# Shaping a minibinder against SH3 domain-binding glutamic acid-rich-like protein 1

A tryptophan, the largest of the amino acids, stands out at the site considered here on SH3 domain-binding glutamic acid-rich-like protein 1. It belongs to a helix, on a surface formed from both helices and loops.

Target sequence: MVIRVYIASSSGSTAFWKRKNKEVFEDRKSDSDMTKLYPMSQSGKIKKKQQDVLGFLEANKIGFEEKDIAANEENRKWMRENVPENNRPATGYPLPPQIFNESQYRGDYDAFFEARENNAVYAFLGLTAPPGSKEAEAQAKQQA

The starting design was a helical minibinder of 81 residues: SIEEDFEILERMIREEMRKNGYSDEEIERIIREGRRGKVTPFEMLEDIIIGAGLAEDKKAFQIFVKLYLEFMEVMERRARQ

This is the structural model for those sequences.
């Protein structure tokens, strides 16, 4: 089983948003207009959420793959098509990070955060909790 | 207050989206879902812009980039008062 986290890389995001900002200023507006848009394209909130997810997986030795949606159009299309419609924002595209087990959707950052707060991250990922972990102990108590 | 700032932004969204041919149903859905879970109006705008860009929705992207710039000016003016 492979956990797949769809993310927007920093370098891919920079290139992607520079291109999108250029489309808005097709009439050759000044560099000052482009500067106003640059901080927006570098939003730290998505980066922080992605780092929280990936850092947790790394710290717990959970194997995963990163799928970059900013640099790779196929990954962007796949993520859009495979996140359930109920989990999409009004503009029609779910924001990274989005978490899958193989091709099965597990959730977004809010779902991951909630699972971590409840010591249920392995269940959230569709994995068996390691023996001796708090999550494994909690599951054993429920089954008893 | 943050709630007043959201009210200002939402009014600006309605005005701009109506000018661009969006139905009231579409506008209210975008406001309702965009507002959910956001702490500031800038967070709401940033997430809408990012989503529109990733969806390749050029119309929505242009509208909300314009709104972001205008809202920044409104907030700067209110801070001076």
């Amino acid at each position: 089983m492979v956990i797949r986290v769809y993310i927007a890389s920093s370098s891919g995001s920079t290139a992607f948003w520079k291109r999108k900002n250029k489309e808005v200023f097709e009439d050759r507006k000044s560099d000052s207009d482009m500067t106003k848009l640059y901080p927006m394209s570098q939003s730290g909130k998505i980066k922080k959420k992605q780092q929280d997810v990936l850092g947790f997986l790394e710290a717990n030795k959970i194997g995963f793959e990163e799928k970059d949606i900013a640099a790779n159009e196929e990954n962007r299309k796949w993520m859009r098509e495979n996140v359930p419609e109920n989990n999409r924002p009004a503009t029609g595209y779910p924001l990274p990070p989005q978490i899958f087990n193989e091709s099965q959707y597990r959730g977004d950052y809010d779902a991951f955060f909630e699972a971590r707060e409840n010591n249920a991250v392995y269940a959230f990922l569709g994995l068996t909790a390691p023996p001796g972990s708090k999550e494994a102990e909690a599951q054993a108590k429920q089954q008893a | 207050s943050i709630e007043e700032d959201f009210e200002i932004l939402e009014r600006m969204i309605r005005e701009e989206m109506r000018k661009n041919g969006y139905s009231d149903e579409e506008i209210e859905r975008i406001i309702r879902e965009g507002r959910r879970g956001k702490v500031t109006p800038f967070e709401m705008l940033e997430d809408i812009i990012i989503g529109a860009g990733l969806a390749e929705d050029k119309k929505a992207f242009q509208i909300f980039v314009k709104l972001y710039l205008e809202f920044m000016e409104v907030m700067e003016r209110r801070a001076r008062q």

All structures and binding outcomes described here came from computation, and none was measured. Each mutant was compared with the incumbent, the best design up to that point, and every mutation was made in the binder.

## 1. L54->Q/E56->Y

The first mutant changed L54 in helix 3 and E56 in the following loop. Their original partners were unknown, because the starting design could not be placed reliably on the target. When introduced into the incumbent, the pair shifted predicted binding unfavorably. The mutant's placement was also uncertain, so no contact explained the result.

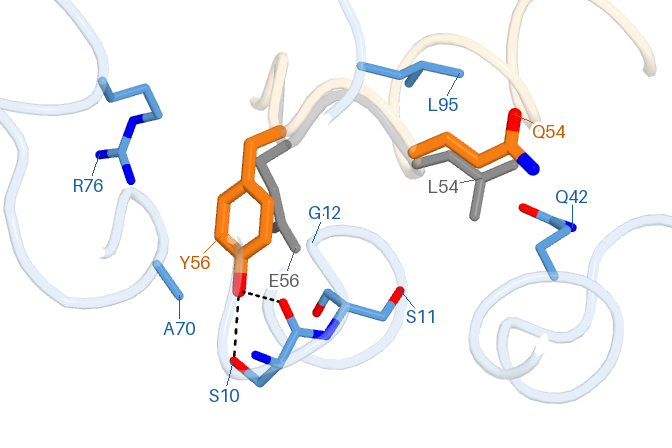
E56->Y and L54->Q near target Q42, R76 and L95, with the old binder laid onto the new pose, old side chains in gray, new ones in orange and target residues in blue. Here and below, any dashes link polar atoms that lie close in one sampled model; only those that persist from model to model count as bonds in the text.

## 2. L54->Q/L69->V

L54->Q was next paired with L69->V in helix 4, neither leucine having an established partner. With both in place, the binder was expected to bind worse. No dependable pose emerged. Both mutations removed nonpolar surface, which may have mattered for the fold or the interface.

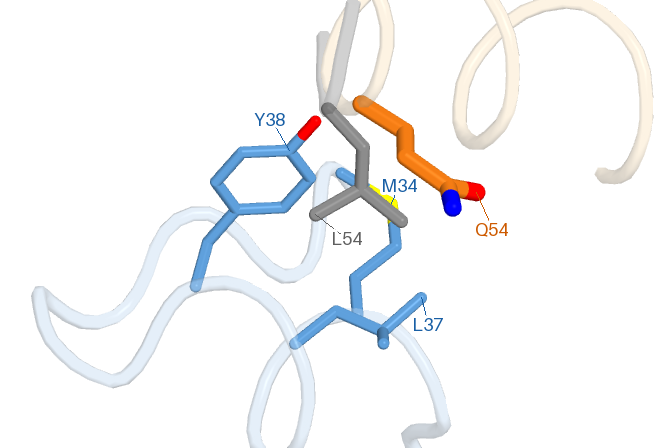
L54->Q with target M34, L37 and Y38, the old binder laid onto the new pose.

## 3. A52->L

This mutation enlarged A52, a helix 3 residue whose contacts were unknown. According to the prediction, the variant bound about as well as the incumbent, and it was not kept. Its position on the target remained unresolved.

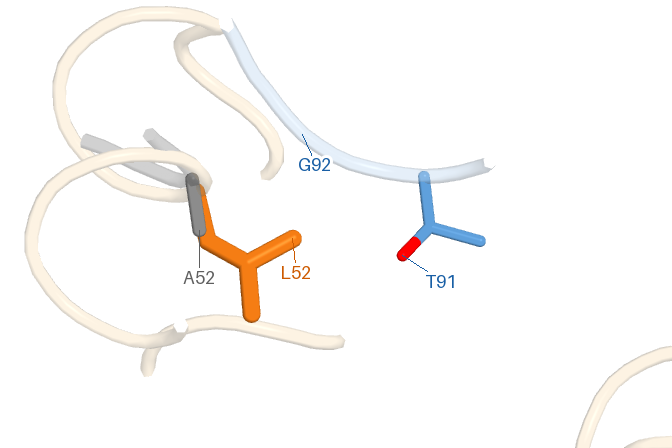
A52->L with target T91 and G92.

## 4. E56->Q/K58->Y

Two charged residues without assignable contacts, E56 in the loop and K58 in helix 4, were made neutral. The calculation marked this as probably a worse binder. Without a trustworthy pose, the loss could not be traced to either charge.

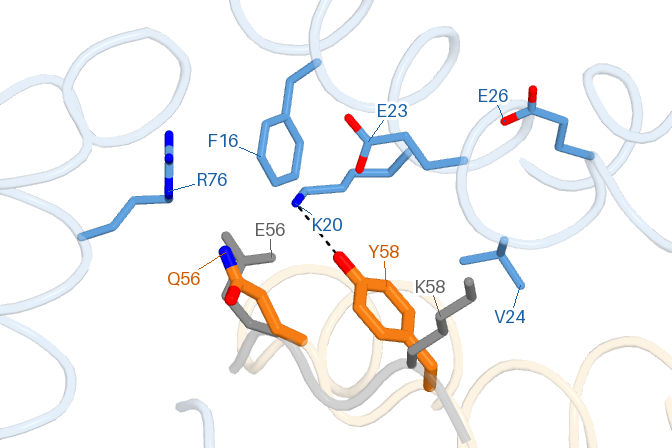
E56->Q and K58->Y with target F16, K20, E23, V24, E26 and R76.

## 5. I30->M/L54->V

I30 in helix 2 and L54 in helix 3, both without known partners, were exchanged for other nonpolar residues. In the model, the mutant looked like a step backward. Its docking stayed uncertain. Valine suits a helix less well than leucine does, but its effect could not be separated from that of the methionine.

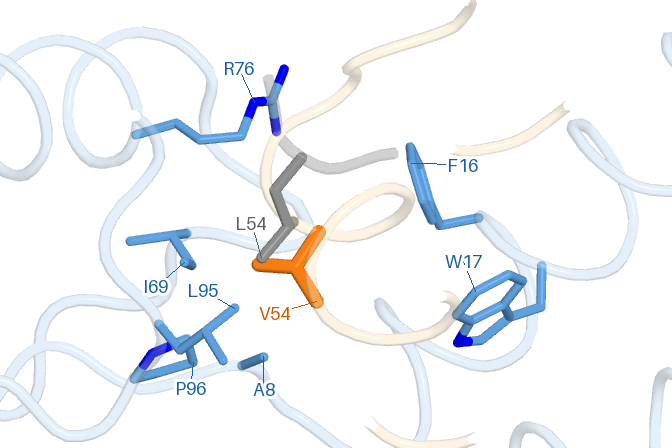
L54->V with target A8, F16, W17, I69, L95 and P96.

## 6. L54->E

L54, its surroundings still undefined, was now changed alone. Placing glutamate there moved predicted binding in the unfavorable direction, and the starting design remained the incumbent. No reliable contacts could be read. Every mutant lacking L54 had ranked lower, however, which suggested a preference for a nonpolar side chain of leucine's size and shape.

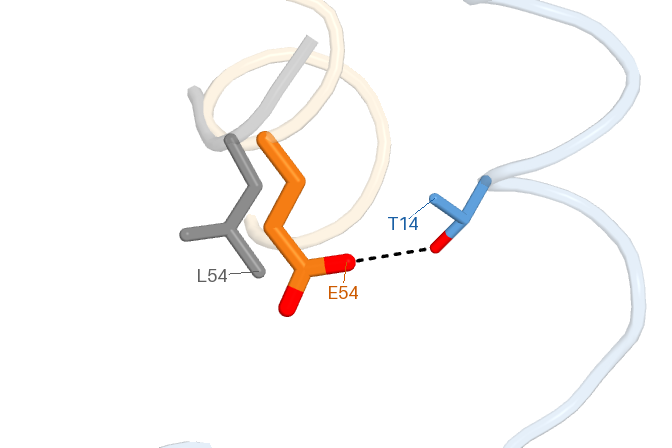
L54->E with target T14, the old binder laid onto the new pose.

## 7. D47->N

D47 in helix 3, which had no defined partner, was replaced by its amide. With asparagine in place, the binder was predicted to bind better, and it became the incumbent.

The complex now had a credible pose, in which N47 hydrogen-bonded to target Q42 and lay against both that residue and target L95. Asparagine keeps the shape of aspartate while dropping the charge and adding a hydrogen bond donor. It was probably easier to bury beside a leucine.

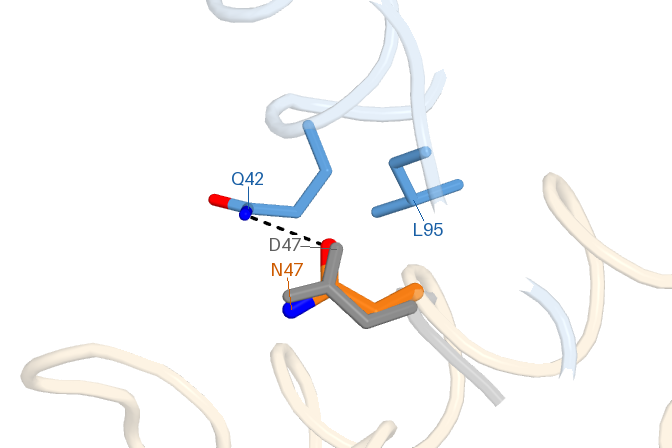
D47->N with target Q42 and L95.

## 8. A52->L/M72->R

A52 in helix 3 rested against target Y93, whereas M72 in helix 4 had no lasting contact with the target. According to the prediction, the double mutant bound far better than the incumbent, and both mutations were carried forward.

L52 lay against target T91, while R72 found no steady partner. Helix 2 engaged the same target loop: binder R29 and E33 hydrogen-bonded to the backbone of target R88 and A90, respectively, and binder I30 met A90. Binder L54 lost contact with target A8, W17 and P96. The gain plausibly came from this reseating. Neither mutation could take sole credit, since A52->L had been tested alone only in the starting design, where it was neutral.

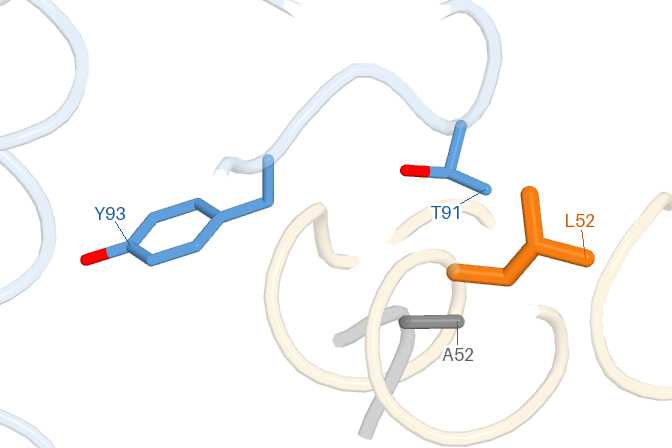
A52->L with target T91 and Y93.

## 9. E46->H/E56->W

E46 in helix 3 touched target S41 and Q42 and hydrogen-bonded to the Q42 backbone, while E56 formed salt bridges with target K20 and R76. Replacing both gave what was computed to be a far worse binder. The pose became uncertain. Tryptophan cannot form those salt bridges, a likely cost, although the histidine may also have contributed.

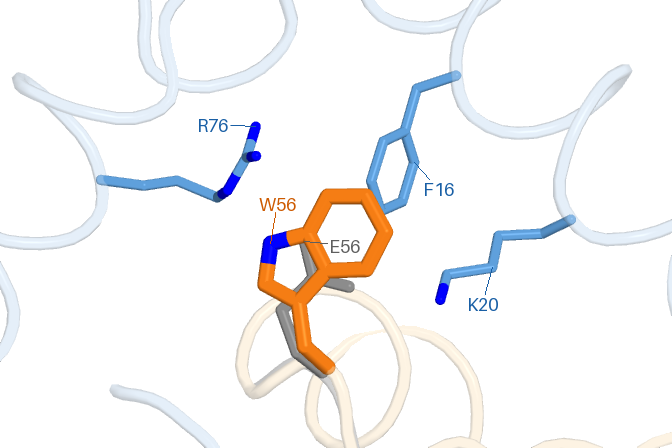
E56->W with target F16, K20 and R76.

## 10. E46->H/A55->V

E46, beside target S41 and Q42, again became histidine, this time with a change at the end of helix 3. There A55 sat against target G92, and its backbone hydrogen-bonded to target R80. In the model, the mutant looked like a large step backward. It had no dependable pose. A branched valine may have crowded the close approach to the target loop, or the histidine shared with mutant 9 may have been responsible.

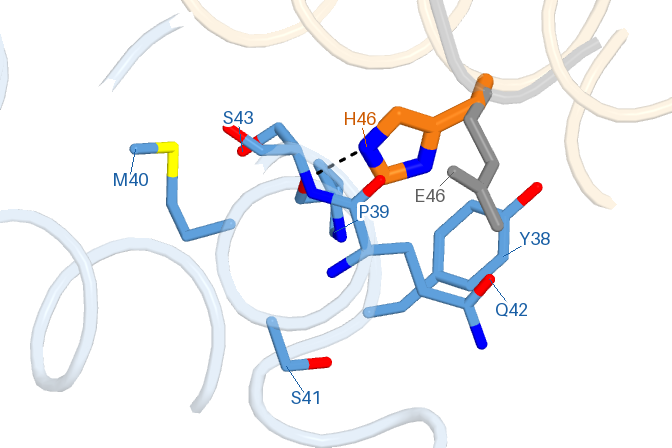
E46->H with target M40, S41, Q42 and S43.

## 11. E26->L/Q62->K

E26 in helix 2 had no persistent partner, and Q62 in helix 4 lay against target V24. When placed in the incumbent, the two mutations shifted predicted binding favorably, and both were kept.

L26 reached target A90, extending the nonpolar contact with that loop. K62 still touched V24 and added a salt bridge to target D27, as a long aliphatic chain with a charged tip can. Either addition, or both, could have accounted for the gain.

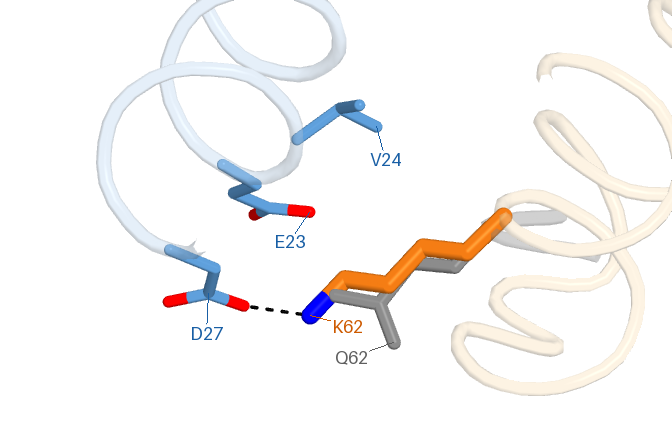
Q62->K with target E23, V24 and D27.

## 12. E43->Q

E43 in helix 3 leaned on target Q42 and formed a salt bridge with target K45. With glutamine in its place, the binder was expected to bind worse.

Q43 only grazed K45. Binder E46 lost its hold on target Q42, and binder N47 lost its hydrogen bond to the same residue. New contacts, from the binder's K38 backbone to K45 and from binder V65 to target F25, apparently did not compensate. Because glutamine is nearly the size of glutamate, the missing charge was the likely cause.

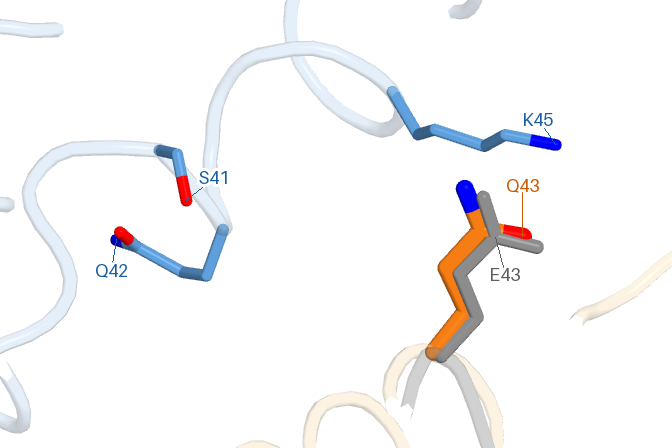
E43->Q with target S41, Q42 and K45.

## 13. L26->V/E43->P

This mutant shortened L26, which touched target A90, and put proline in place of E43, the partner of target Q42 and K45. The prediction had it binding worse than the incumbent.

V26 made no steady contact, and P43 touched Q42 but offered no salt bridge. Binder I48 also left target T91, while binder V65 met target F25. The shorter side chain, the lost charge and strain from proline in a helix were all possible causes.

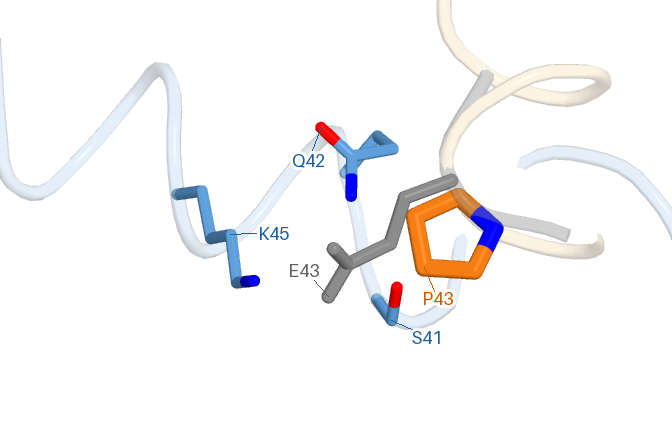
E43->P with target S41, Q42 and K45.

## 14. E46->I

In this incumbent, E46 touched target M40 and Q42 and hydrogen-bonded to target S41 and the Q42 backbone. The calculation marked isoleucine as probably a neutral change, and it was not adopted.

I46 had no stable partner, and binder E43 and N47 lost their contacts with Q42, while the binder's K38 backbone gained a hydrogen bond to target K45. The polar contacts of E46 may have been worth little more than the cost of removing water from its carboxylate.

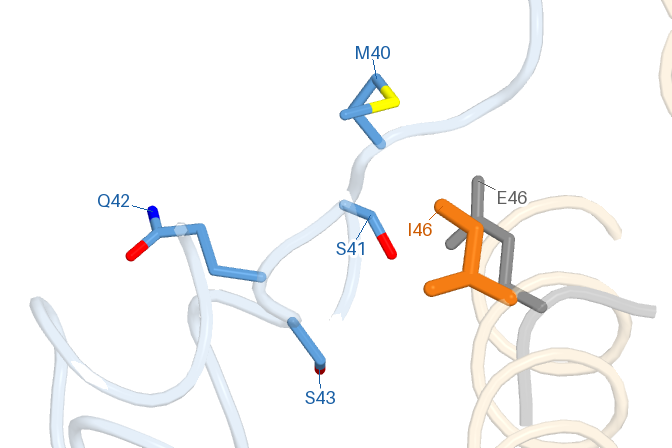
E46->I with target M40, S41, Q42 and S43.

## 15. E33->G/K66->Y

E33 in helix 2 lay against target P89 and hydrogen-bonded to the backbone of target A90, whereas K66 in helix 4 had no regular partner. As modelled, the mutant looked like a major setback.

Y66 met target F25 and R28, hydrogen-bonding to the latter. G33, however, held nothing, binder R29 lost its bond to target R88, and binder I30 left A90. Glycine removes a side chain and tends to loosen a helix, so the weakened hold of helix 2 probably outweighed anything tyrosine added, though the two were not separated.

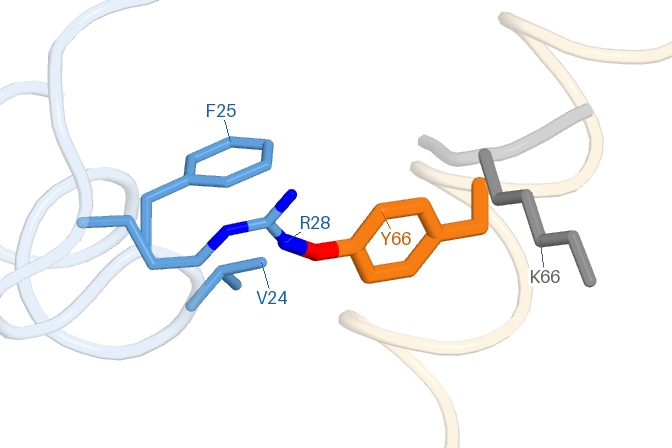
K66->Y with target V24, F25 and R28.

## 16. E46->L

E46, with its contacts to target M40, S41 and Q42, was next replaced by leucine. The mutation left predicted binding about where it was, and the incumbent stayed.

L46 retained contact with M40, and the changes at binder K38, E43 and N47 matched those in mutant 14. Glutamate thus appeared dispensable here, implying that mutants 9 and 10 had suffered from histidine itself or from their other mutations.

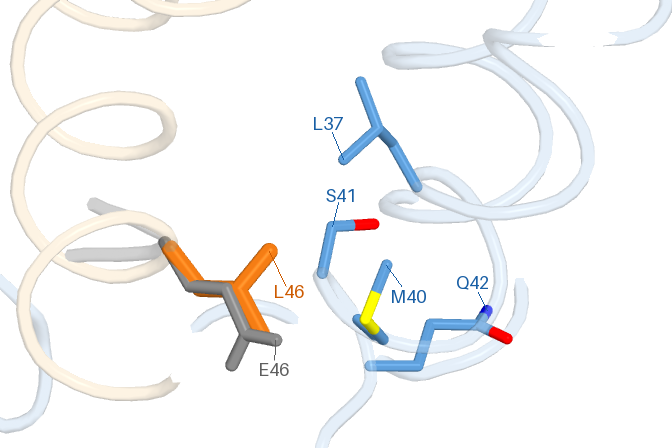
E46->L with target L37, M40, S41 and Q42.

## 17. E33->Y

E33, the partner of target P89 and A90, was now mutated alone. With tyrosine in place, the binder was predicted to bind far worse. It could no longer be positioned with confidence. Together with mutant 15, this suggested that the site depended on the particular reach and hydrogen bonding of glutamate, which neither glycine nor a bulky ring reproduced.

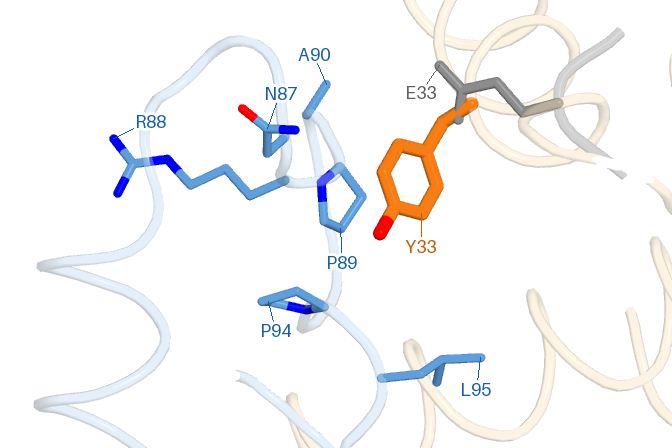
E33->Y with target N87, R88, P89 and A90.

## 18. D24->P/I50->F

D24 in helix 2 made no sustained target contact, while I50 in helix 3 nestled among target W17, Q42, I46 and L95. According to the prediction, the variant bound worse than the incumbent.

P24 remained without a partner. F50 kept W17 and I46 but traded Q42 and L95 for target A8, F16 and P96. Binder E43 and E46 also lost Q42, although binder K38 and V65 gained target K45 and F25, respectively. The larger ring may have displaced helix 3, but an effect of the proline could not be excluded.

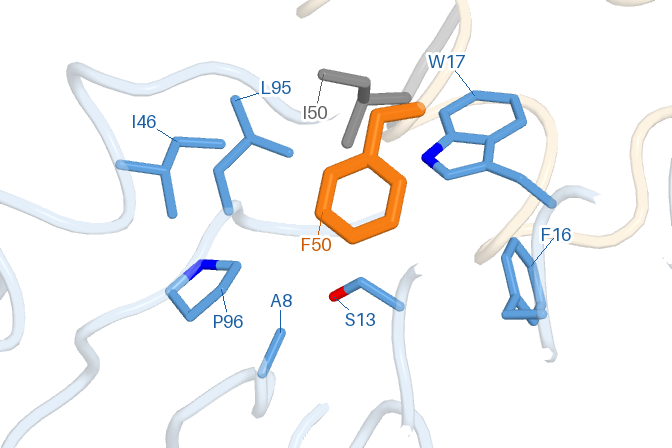
I50->F with target A8, F16, W17, I46, L95 and P96.

## 19. R29->E/L52->A

R29 in helix 2 hydrogen-bonded to the backbone of target R88 and touched target A90, and L52 rested on target T91. The calculation marked the double mutant as probably a far worse binder. No reliable pose remained. Both mutations altered residues that held the same target loop, and glutamate cannot donate hydrogen bonds as arginine does, so release of that loop was a reasonable inference.

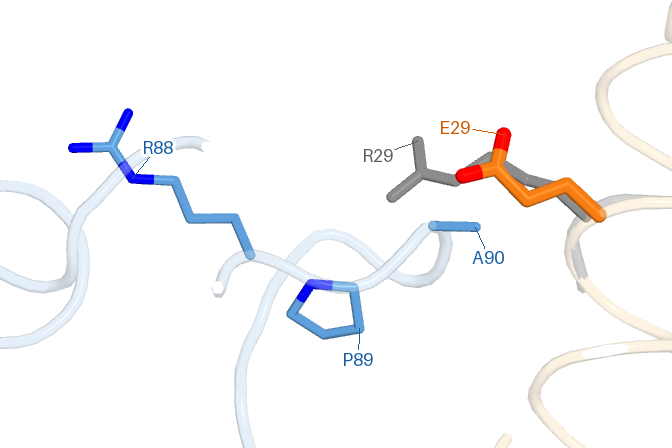
R29->E with target R88, P89 and A90, the variant laid onto the earlier design's pose.

## The resulting design and the target's preferences

The best design overall was mutant 11, which carried E26->L/D47->N/A52->L/Q62->K/M72->R relative to the start. It was predicted to bind far better than the starting design, through a confidently modelled interface.

Final sequence: SIEEDFEILERMIREEMRKNGYSDELIERIIREGRRGKVTPFEMLENIIIGLGLAEDKKAFKIFVKLYLEFREVMERRARQ

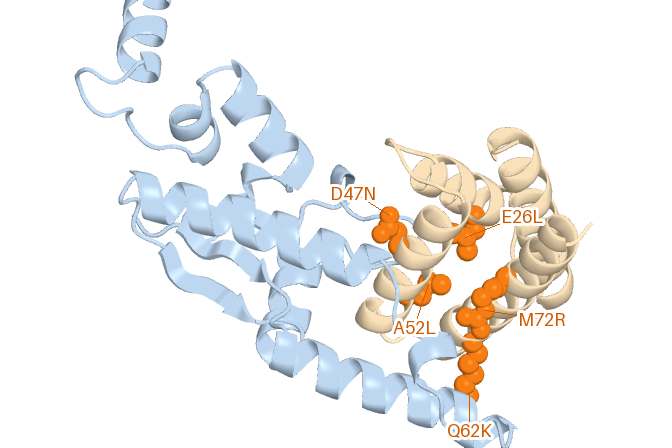
The whole final complex, with the target in pale blue, the binder in pale orange and the side chains that differ from the start as orange spheres.

The predictions favored a largely nonpolar center on binder helix 3. I50 lay against target W17, I46 and L95, and L54 against target F16, I69 and Y93, with the neutral amide of N47 beside target Q42 and L95. Binder F61, V65 and L69 extended this surface along helix 4, although none was tested alone.

They also favored holding the target loop from R88 to G92 with two helices. Helix 2 supplied hydrogen bonds to its backbone from R29 and E33 and nonpolar contact from L26 and I30, while helix 3 supplied I48, L52 and the small A55. Complementary charges completed the interface: an acid at binder position 43 for target K45, an acid at 56 for target K20 and R76, and a base at 62 for target D27. Binder position 46 accepted glutamate, isoleucine or leucine about equally.

Single mutations indicated that a binder should avoid an acid at 47 or 54, loss of the charge at 43, and tyrosine at 33. Glycine at 33, glutamate at 29, proline at 43, histidine at 46, phenylalanine at 50, valine at 55 and tryptophan at 56 were also disfavored in the predictions, but only in combination with other mutations, so their individual costs remained uncertain.